Interviewer: What is the target, and what does the design start from?

Designer: The target is a toprim domain-containing protein from Bacillaceae, and the sequence shown may be only one domain of it. The binder is an antibody Fv, a heavy-chain and a light-chain variable domain. Residues are numbered sequentially along each chain. Poses and outcomes alike are computed, inferred from how a structure prediction model rates each interface, and none is measured.

Target sequence: FSVDVGRPNKIHFFESPIDLLSYWSIQETQLQNTRLISMNGLKPKTVAQSYIEARKEGLGIKEMVLAVDNDQGGKEFIDKMNQIVNADLIRVDIPKGAKDWNEELKKNGKSIQPVASRLRNKQTEQELSMNG
Starting binder: VH: DVQLQESGPSLVKPSQTLSLTCSVTGDSISGRHWSWIRKFPGNRLEYMGFVNDRDHYFYNPSLKSRISITRDTSKNQYYLDLNSVTTEDTATYYCANNGFDYWGQGTLVTVSA VL: DIVLTQSPATLSVTPGNSVSLSCRASQSLEFFLHWYQQKSHESPRLLIKYASLRESGIPSRFSGSGSGTDFTLSINSVETEDFGMYFCQQNEEQPRTFGGGTKLEIK

Interviewer: How does the starting design sit?

Designer: In the predicted pose it covers two target helices and the loop after the second. Heavy-chain R32 lies against the target's D88, and heavy-chain H33 hydrogen-bonds to D88 through both backbone and side chain. Heavy-chain N98 hydrogen-bonds to N86. On the light chain, E30 and F31 lie over K45, with F31 also reaching A48 and Q49. F32 meets P44, A48 and I84, Y50 covers Y51, I52 and V85, and L53 rests on Y51 and R55. N91 touches I84, while E92 forms a salt bridge with K80 and backbone hydrogen bonds to K80 and Q83.

Interviewer: The first trial is light-chain Q94->I, in CDR-L3. Assume it were introduced. Is binding to the target predicted to drop?

Designer: Q94 only grazes the target's Q83 in the incumbent. Yes, binding is predicted to drop, and by a lot. The model no longer settles on a way for the two proteins to fit together. Isoleucine puts a greasy side chain beside a polar glutamine, which may hurt, but so slight a contact doesn't explain so large a fall. The starting design remains the incumbent.

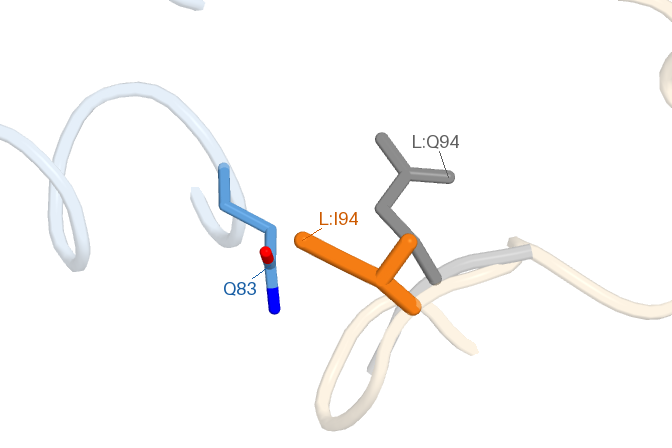
Light-chain Q94->I near the target's Q83, laid onto the earlier design's pose, with the old side chain gray, the new one orange and target residues blue. Each close-up shows one of several predicted models, with close polar atoms joined by dashes; only those that persist from model to model count as bonds in the text.

Interviewer: Next, heavy-chain H33->Y + light-chain F32->P. Is that variant worth synthesizing if my goal is a design predicted to bind better?

Designer: H33, in CDR-H1, makes the paired hydrogen bonds to D88, and F32, in CDR-L1, fills the space by P44, A48 and I84. No, it probably binds far worse, and no dependable pose remains. Proline lacks phenylalanine's broad aromatic surface and tyrosine is bulkier than histidine, so either edit could be responsible. The trial can't separate them, and neither is kept.

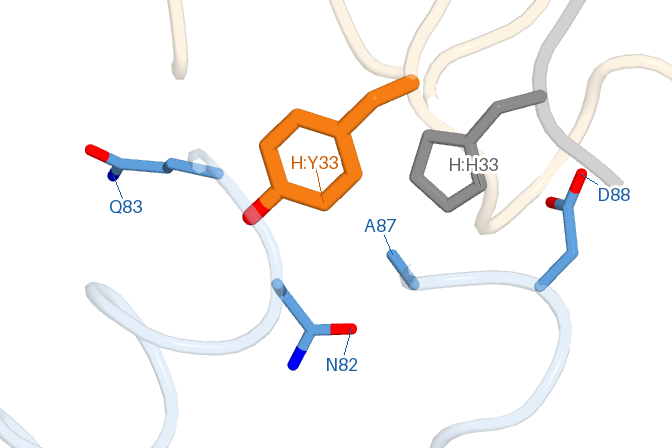
Heavy-chain H33->Y beside the target's N82, Q83, A87 and D88.

Interviewer: Then heavy-chain H33->D alone. Can I order it without worrying about losing binding?

Designer: The same histidine is at stake, with its two kinds of hydrogen bond to D88. No, binding likely drops, and steeply, with the predicted pose lost. The likely reason is charge: aspartate would set a second negative group against the target's D88. H33 stays.

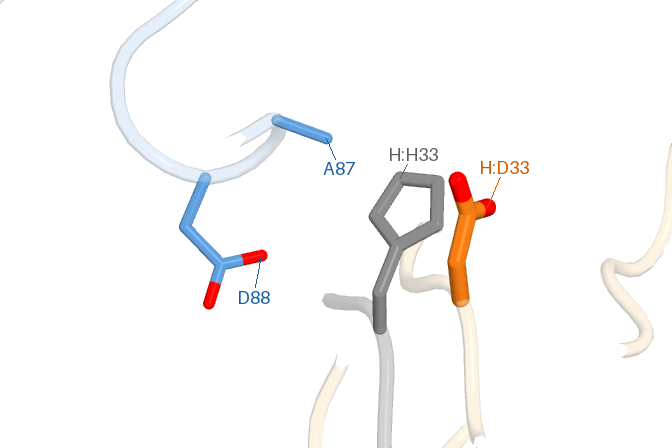
Heavy-chain H33->D beside the target's A87 and D88.

Interviewer: Light-chain S56->K, in CDR-L2. Is the predicted binding tighter or looser?

Designer: S56 sits at the edge and just brushes the target's R55. Neither, really; the prediction is about level. The lysine brushes R55 just as lightly, so the added positive charge seems to find no partner and do no clear harm. The edit isn't carried forward.

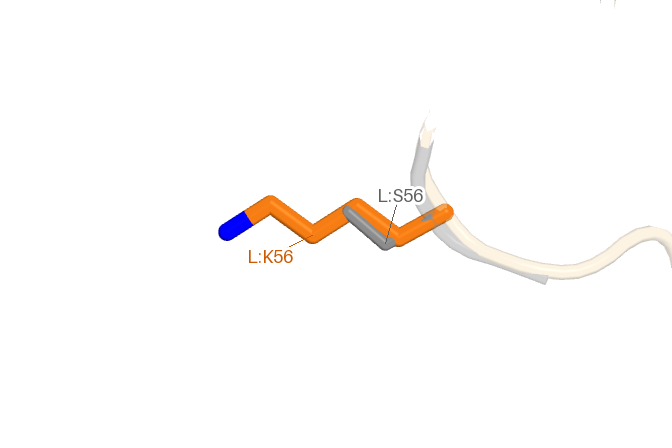
Light-chain S56->K, with no target residue close enough to be drawn.

Interviewer: Heavy-chain S30->T, in CDR-H1. With respect to the target, would you kindly let me know whether this variant is predicted to be an improvement on the incumbent?

Designer: S30 has no steady contact with the target. No, the two are predicted to be roughly equal. Threonine makes no steady contact either, and it adds only a methyl group to a similar polar side chain. The serine stays.

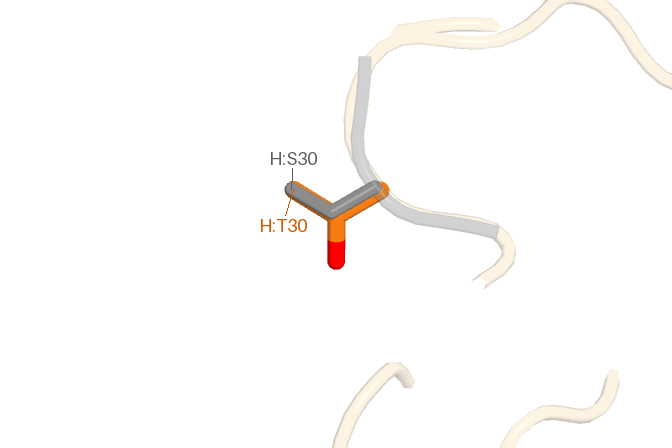
Heavy-chain S30->T, with no target residue close enough to be drawn.

Interviewer: Now light-chain E30->D + S52->G. Assume both were introduced. Is binding predicted to drop?

Designer: E30, in CDR-L1, lies against the target's K45, while S52, in CDR-L2, has no steady contact. No, binding is predicted to rise. D30 still lies against K45 and now forms a salt bridge with it, which probably helps by pairing opposite charges. G52 touches nothing steadily, but the edits arrive together, so its share is unknown. Both are carried forward in the new incumbent.

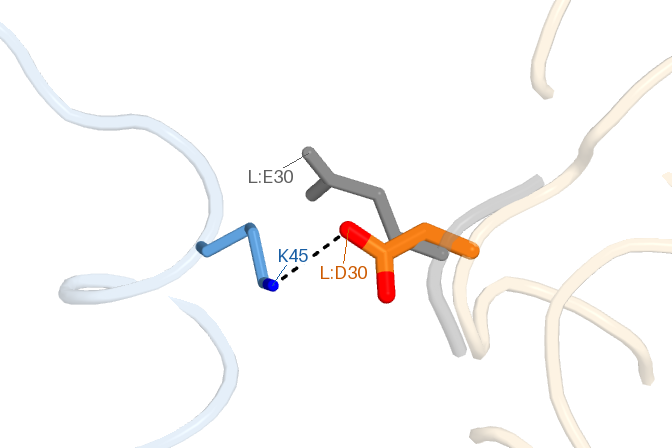
Light-chain E30->D beside the target's K45.

Interviewer: On that incumbent, heavy-chain R32->H + H33->K. Is the variant worth synthesizing, going by its predicted binding?

Designer: These CDR-H1 neighbors both work on D88: R32 lies against it and H33 hydrogen-bonds to it. No, it probably binds far worse, with no reliable pose. Lysine's positive charge might be expected to suit D88, so charge alone evidently isn't enough here. Which edit does the damage is unclear, and both are dropped.

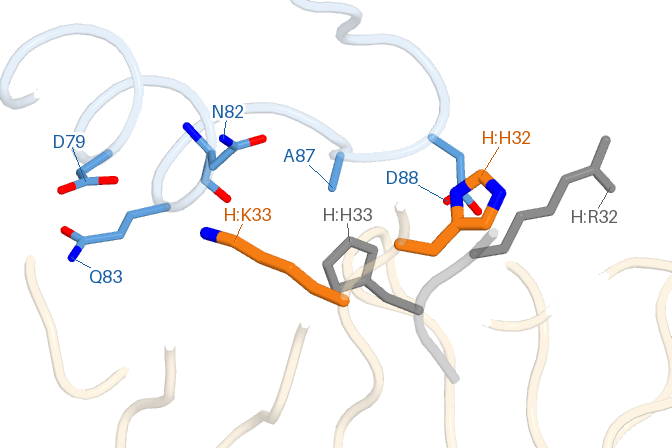
Heavy-chain R32->H and H33->K beside the target's D79, N82, Q83, A87 and D88.

Interviewer: Light-chain F32->W + S56->R. Can I order that without worrying about losing binding?

Designer: F32 now rests on A48 and I84, and S56 still brushes R55. No, binding likely drops, and by a wide margin. W32 actually touches more, namely P44, A48, I84 and V85, but neighboring F31 loses I52. R56 also brings a positive charge close to the target's R55, and that repulsion may contribute. The edits aren't separated, and neither is kept.

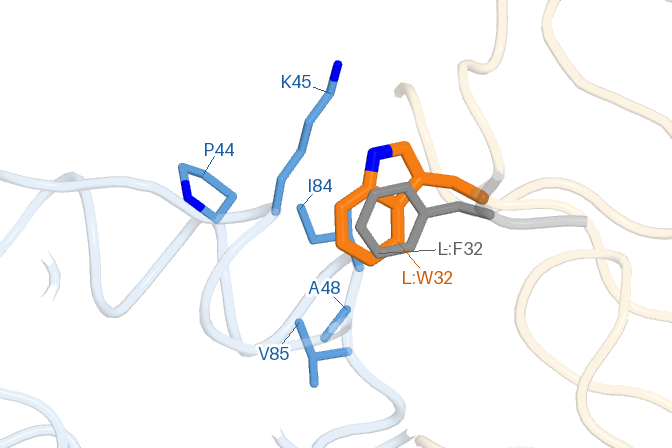
Light-chain F32->W beside the target's P44, K45, A48, I84 and V85.

Interviewer: Heavy-chain R32->Q + light-chain S56->R. Is that predicted to bind more tightly or more loosely?

Designer: R32 lies against D88, and S56 barely meets R55. Looser, by a large predicted margin, with no trustworthy pose. Glutamine is polar but uncharged, so it can't offer D88 the positive charge that arginine does. R56 may add to the trouble near R55, and the trial can't divide the blame. The incumbent stands.

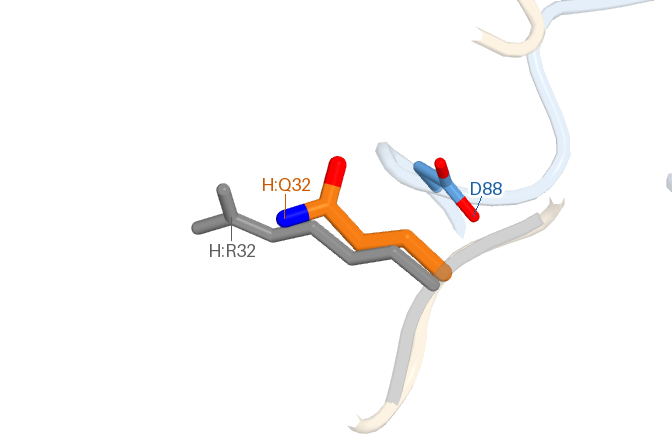
Heavy-chain R32->Q near the target's D88, laid onto the earlier design's pose.

Interviewer: Heavy-chain G99->R + light-chain Y50->L. Is this variant predicted to be an improvement on the incumbent?

Designer: G99, in CDR-H3, just touches N86, while Y50, in CDR-L2, covers Y51, I52 and V85. No, it's predicted to be a large step backward. The binder shifts in the predicted pose. R99 hydrogen-bonds to the backbone of I84 and covers I84, V85 and N86, L50 moves onto A48, I52 and I84, and R32 gains a salt bridge with D88. But H33 loses all its hydrogen bonds to D88, which probably outweighs those gains. Neither edit is kept.

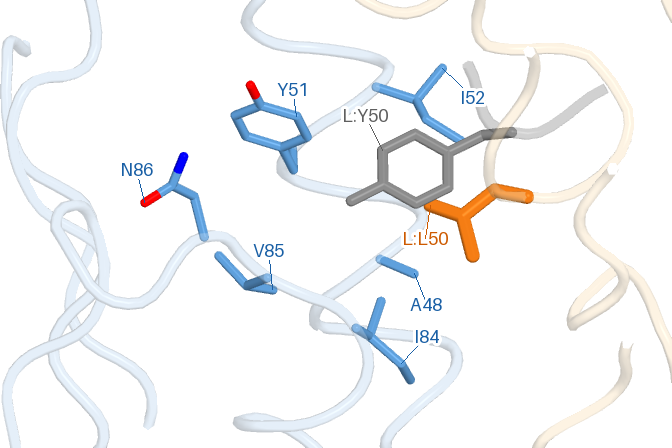
Light-chain Y50->L beside the target's A48, Y51, I52, I84, V85 and N86.

Interviewer: Heavy-chain G99->Q by itself. Assume it were introduced. Is binding predicted to drop?

Designer: The glycine's touch on N86 is light. Yes, it's predicted to drop sharply. Q99 rests more fully on N86, yet light-chain Y50 loses V85. Perhaps any sizable side chain crowds this spot, though the contacts alone don't account for so large a fall. Glycine stays.

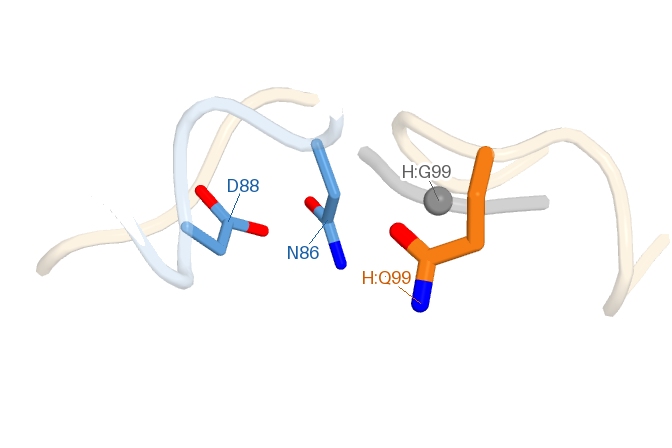
Heavy-chain G99->Q beside the target's N86 and D88.

Interviewer: Light-chain D30->T. Is it worth synthesizing if I want predicted binding to improve?

Designer: D30 carries the salt bridge to K45. No, it probably binds far worse, and the pose becomes unreliable. Threonine has no negative charge to pair with the lysine, which is the likely reason. D30 stays.

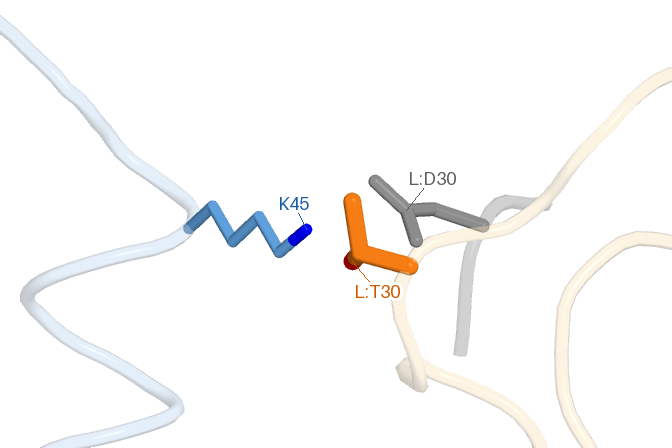
Light-chain D30->T beside the target's K45.

Interviewer: Heavy-chain H33->R + light-chain L53->S. Can I order it without worrying about losing binding?

Designer: H33 holds D88 by its hydrogen bonds, and L53, in CDR-L2, lies over Y51, I52 and R55. No, binding likely drops a great deal, again without a dependable pose. Serine is smaller and more polar than leucine, so greasy contact is probably lost, but the arginine may matter as much. Both edits are set aside.

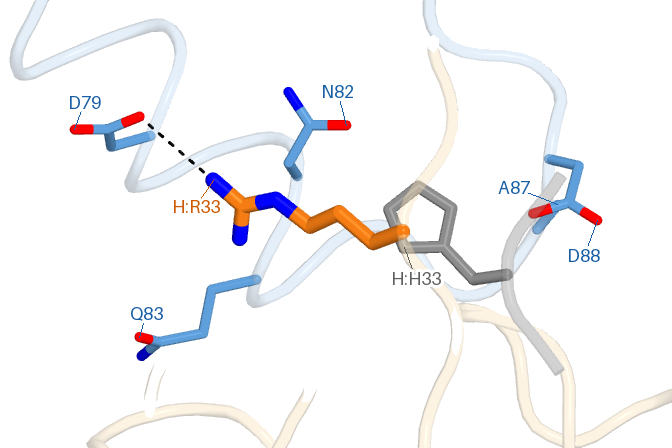
Heavy-chain H33->R beside the target's D79, N82, Q83, A87 and D88.

Interviewer: Light-chain F32->I alone. Does the model predict a tighter fit or a looser one?

Designer: F32 rests on A48 and I84. Tighter, by prediction. I32 keeps I84, trades A48 for K45, and light-chain E92 gains a salt bridge with K45, while Y50 gives up V85. The smaller side chain is still greasy enough for I84, and the new charge pairing probably helps. This edit is carried forward, giving a new incumbent.

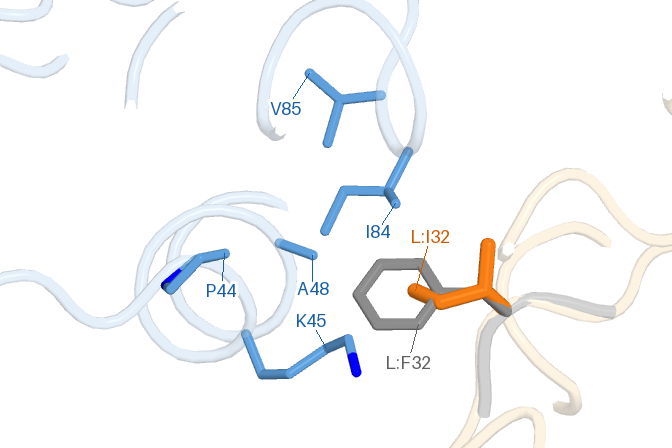
Light-chain F32->I beside the target's P44, K45, A48, I84 and V85.

Interviewer: Heavy-chain D101->E, in CDR-H3. Is it predicted to improve on the incumbent?

Designer: D101 makes no steady contact. No, the two are predicted to be roughly equal. E101 only skims N86 and keeps the same charge, so little changes. The aspartate stays.

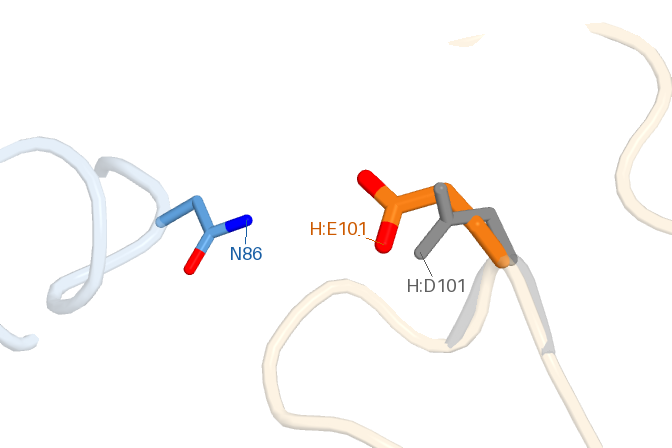
Heavy-chain D101->E near the target's N86.

Interviewer: Light-chain F31->P + N91->S. Assume both were introduced. Is binding predicted to drop?

Designer: F31 spreads over K45, A48, Q49 and I52, and the N91 side chain hydrogen-bonds to the backbone of Q83 and I84. Yes, it's predicted to drop heavily, and the pose is lost. Proline can't replace the aromatic surface, and serine is shorter than asparagine, so either could be the cause. Neither is kept.

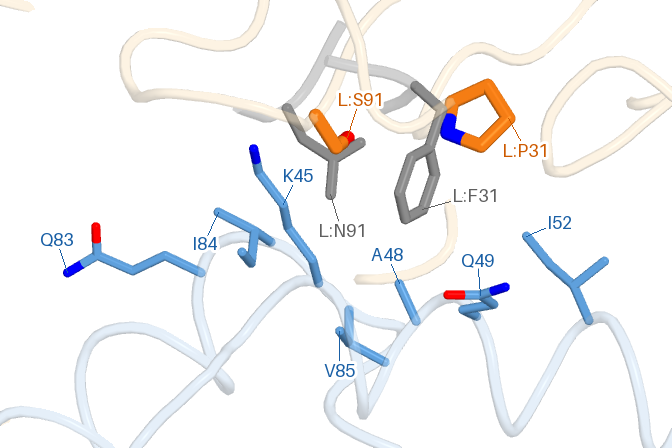
Light-chain F31->P and N91->S beside the target's K45, A48, Q49, I52, Q83, I84 and V85.

Interviewer: So which design ends up best?

Designer: The incumbent carrying light-chain E30->D, S52->G and F32->I, which is predicted to bind better than the start.

Final binder: VH: DVQLQESGPSLVKPSQTLSLTCSVTGDSISGRHWSWIRKFPGNRLEYMGFVNDRDHYFYNPSLKSRISITRDTSKNQYYLDLNSVTTEDTATYYCANNGFDYWGQGTLVTVSA VL: DIVLTQSPATLSVTPGNSVSLSCRASQSLDFILHWYQQKSHESPRLLIKYAGLRESGIPSRFSGSGSGTDFTLSINSVETEDFGMYFCQQNEEQPRTFGGGTKLEIK

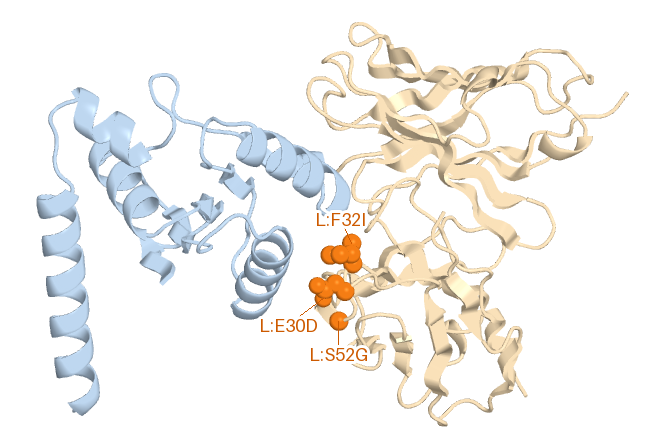
The whole final complex, with the target pale blue, the binder pale orange and the side chains that differ from the start as orange spheres.

Interviewer: What does this target want from a binder?

Designer: The predictions favor matching its charges and covering the greasy patches between them. At the target's D88, they favor keeping heavy-chain H33: aspartate fails there alone, and tyrosine, lysine and arginine fail in company. Heavy-chain R32 also looks worth keeping, though its replacements were never tried alone.

At K45, light-chain position 30 wants a negative charge, with aspartate favored over glutamate, if S52->G isn't the real cause, and threonine a poor choice. E92 adds negative charge toward K45 and K80.

Light-chain position 32 favors a mid-sized greasy side chain. Isoleucine is predicted to do better than phenylalanine, while proline and tryptophan fare badly in paired edits. F31, Y50, L53 and N91 are best left alone, with the caution that each was changed only alongside something else.

Avoid side chains at heavy-chain G99, where glutamine alone is costly, and isoleucine at light-chain Q94. Extra positive charge near the target's R55 earns nothing: lysine at light-chain position 56 is neutral, and arginine appears only in failing pairs. Heavy-chain S30 and D101 tolerate the close substitutes tried, so they seem to offer little to gain.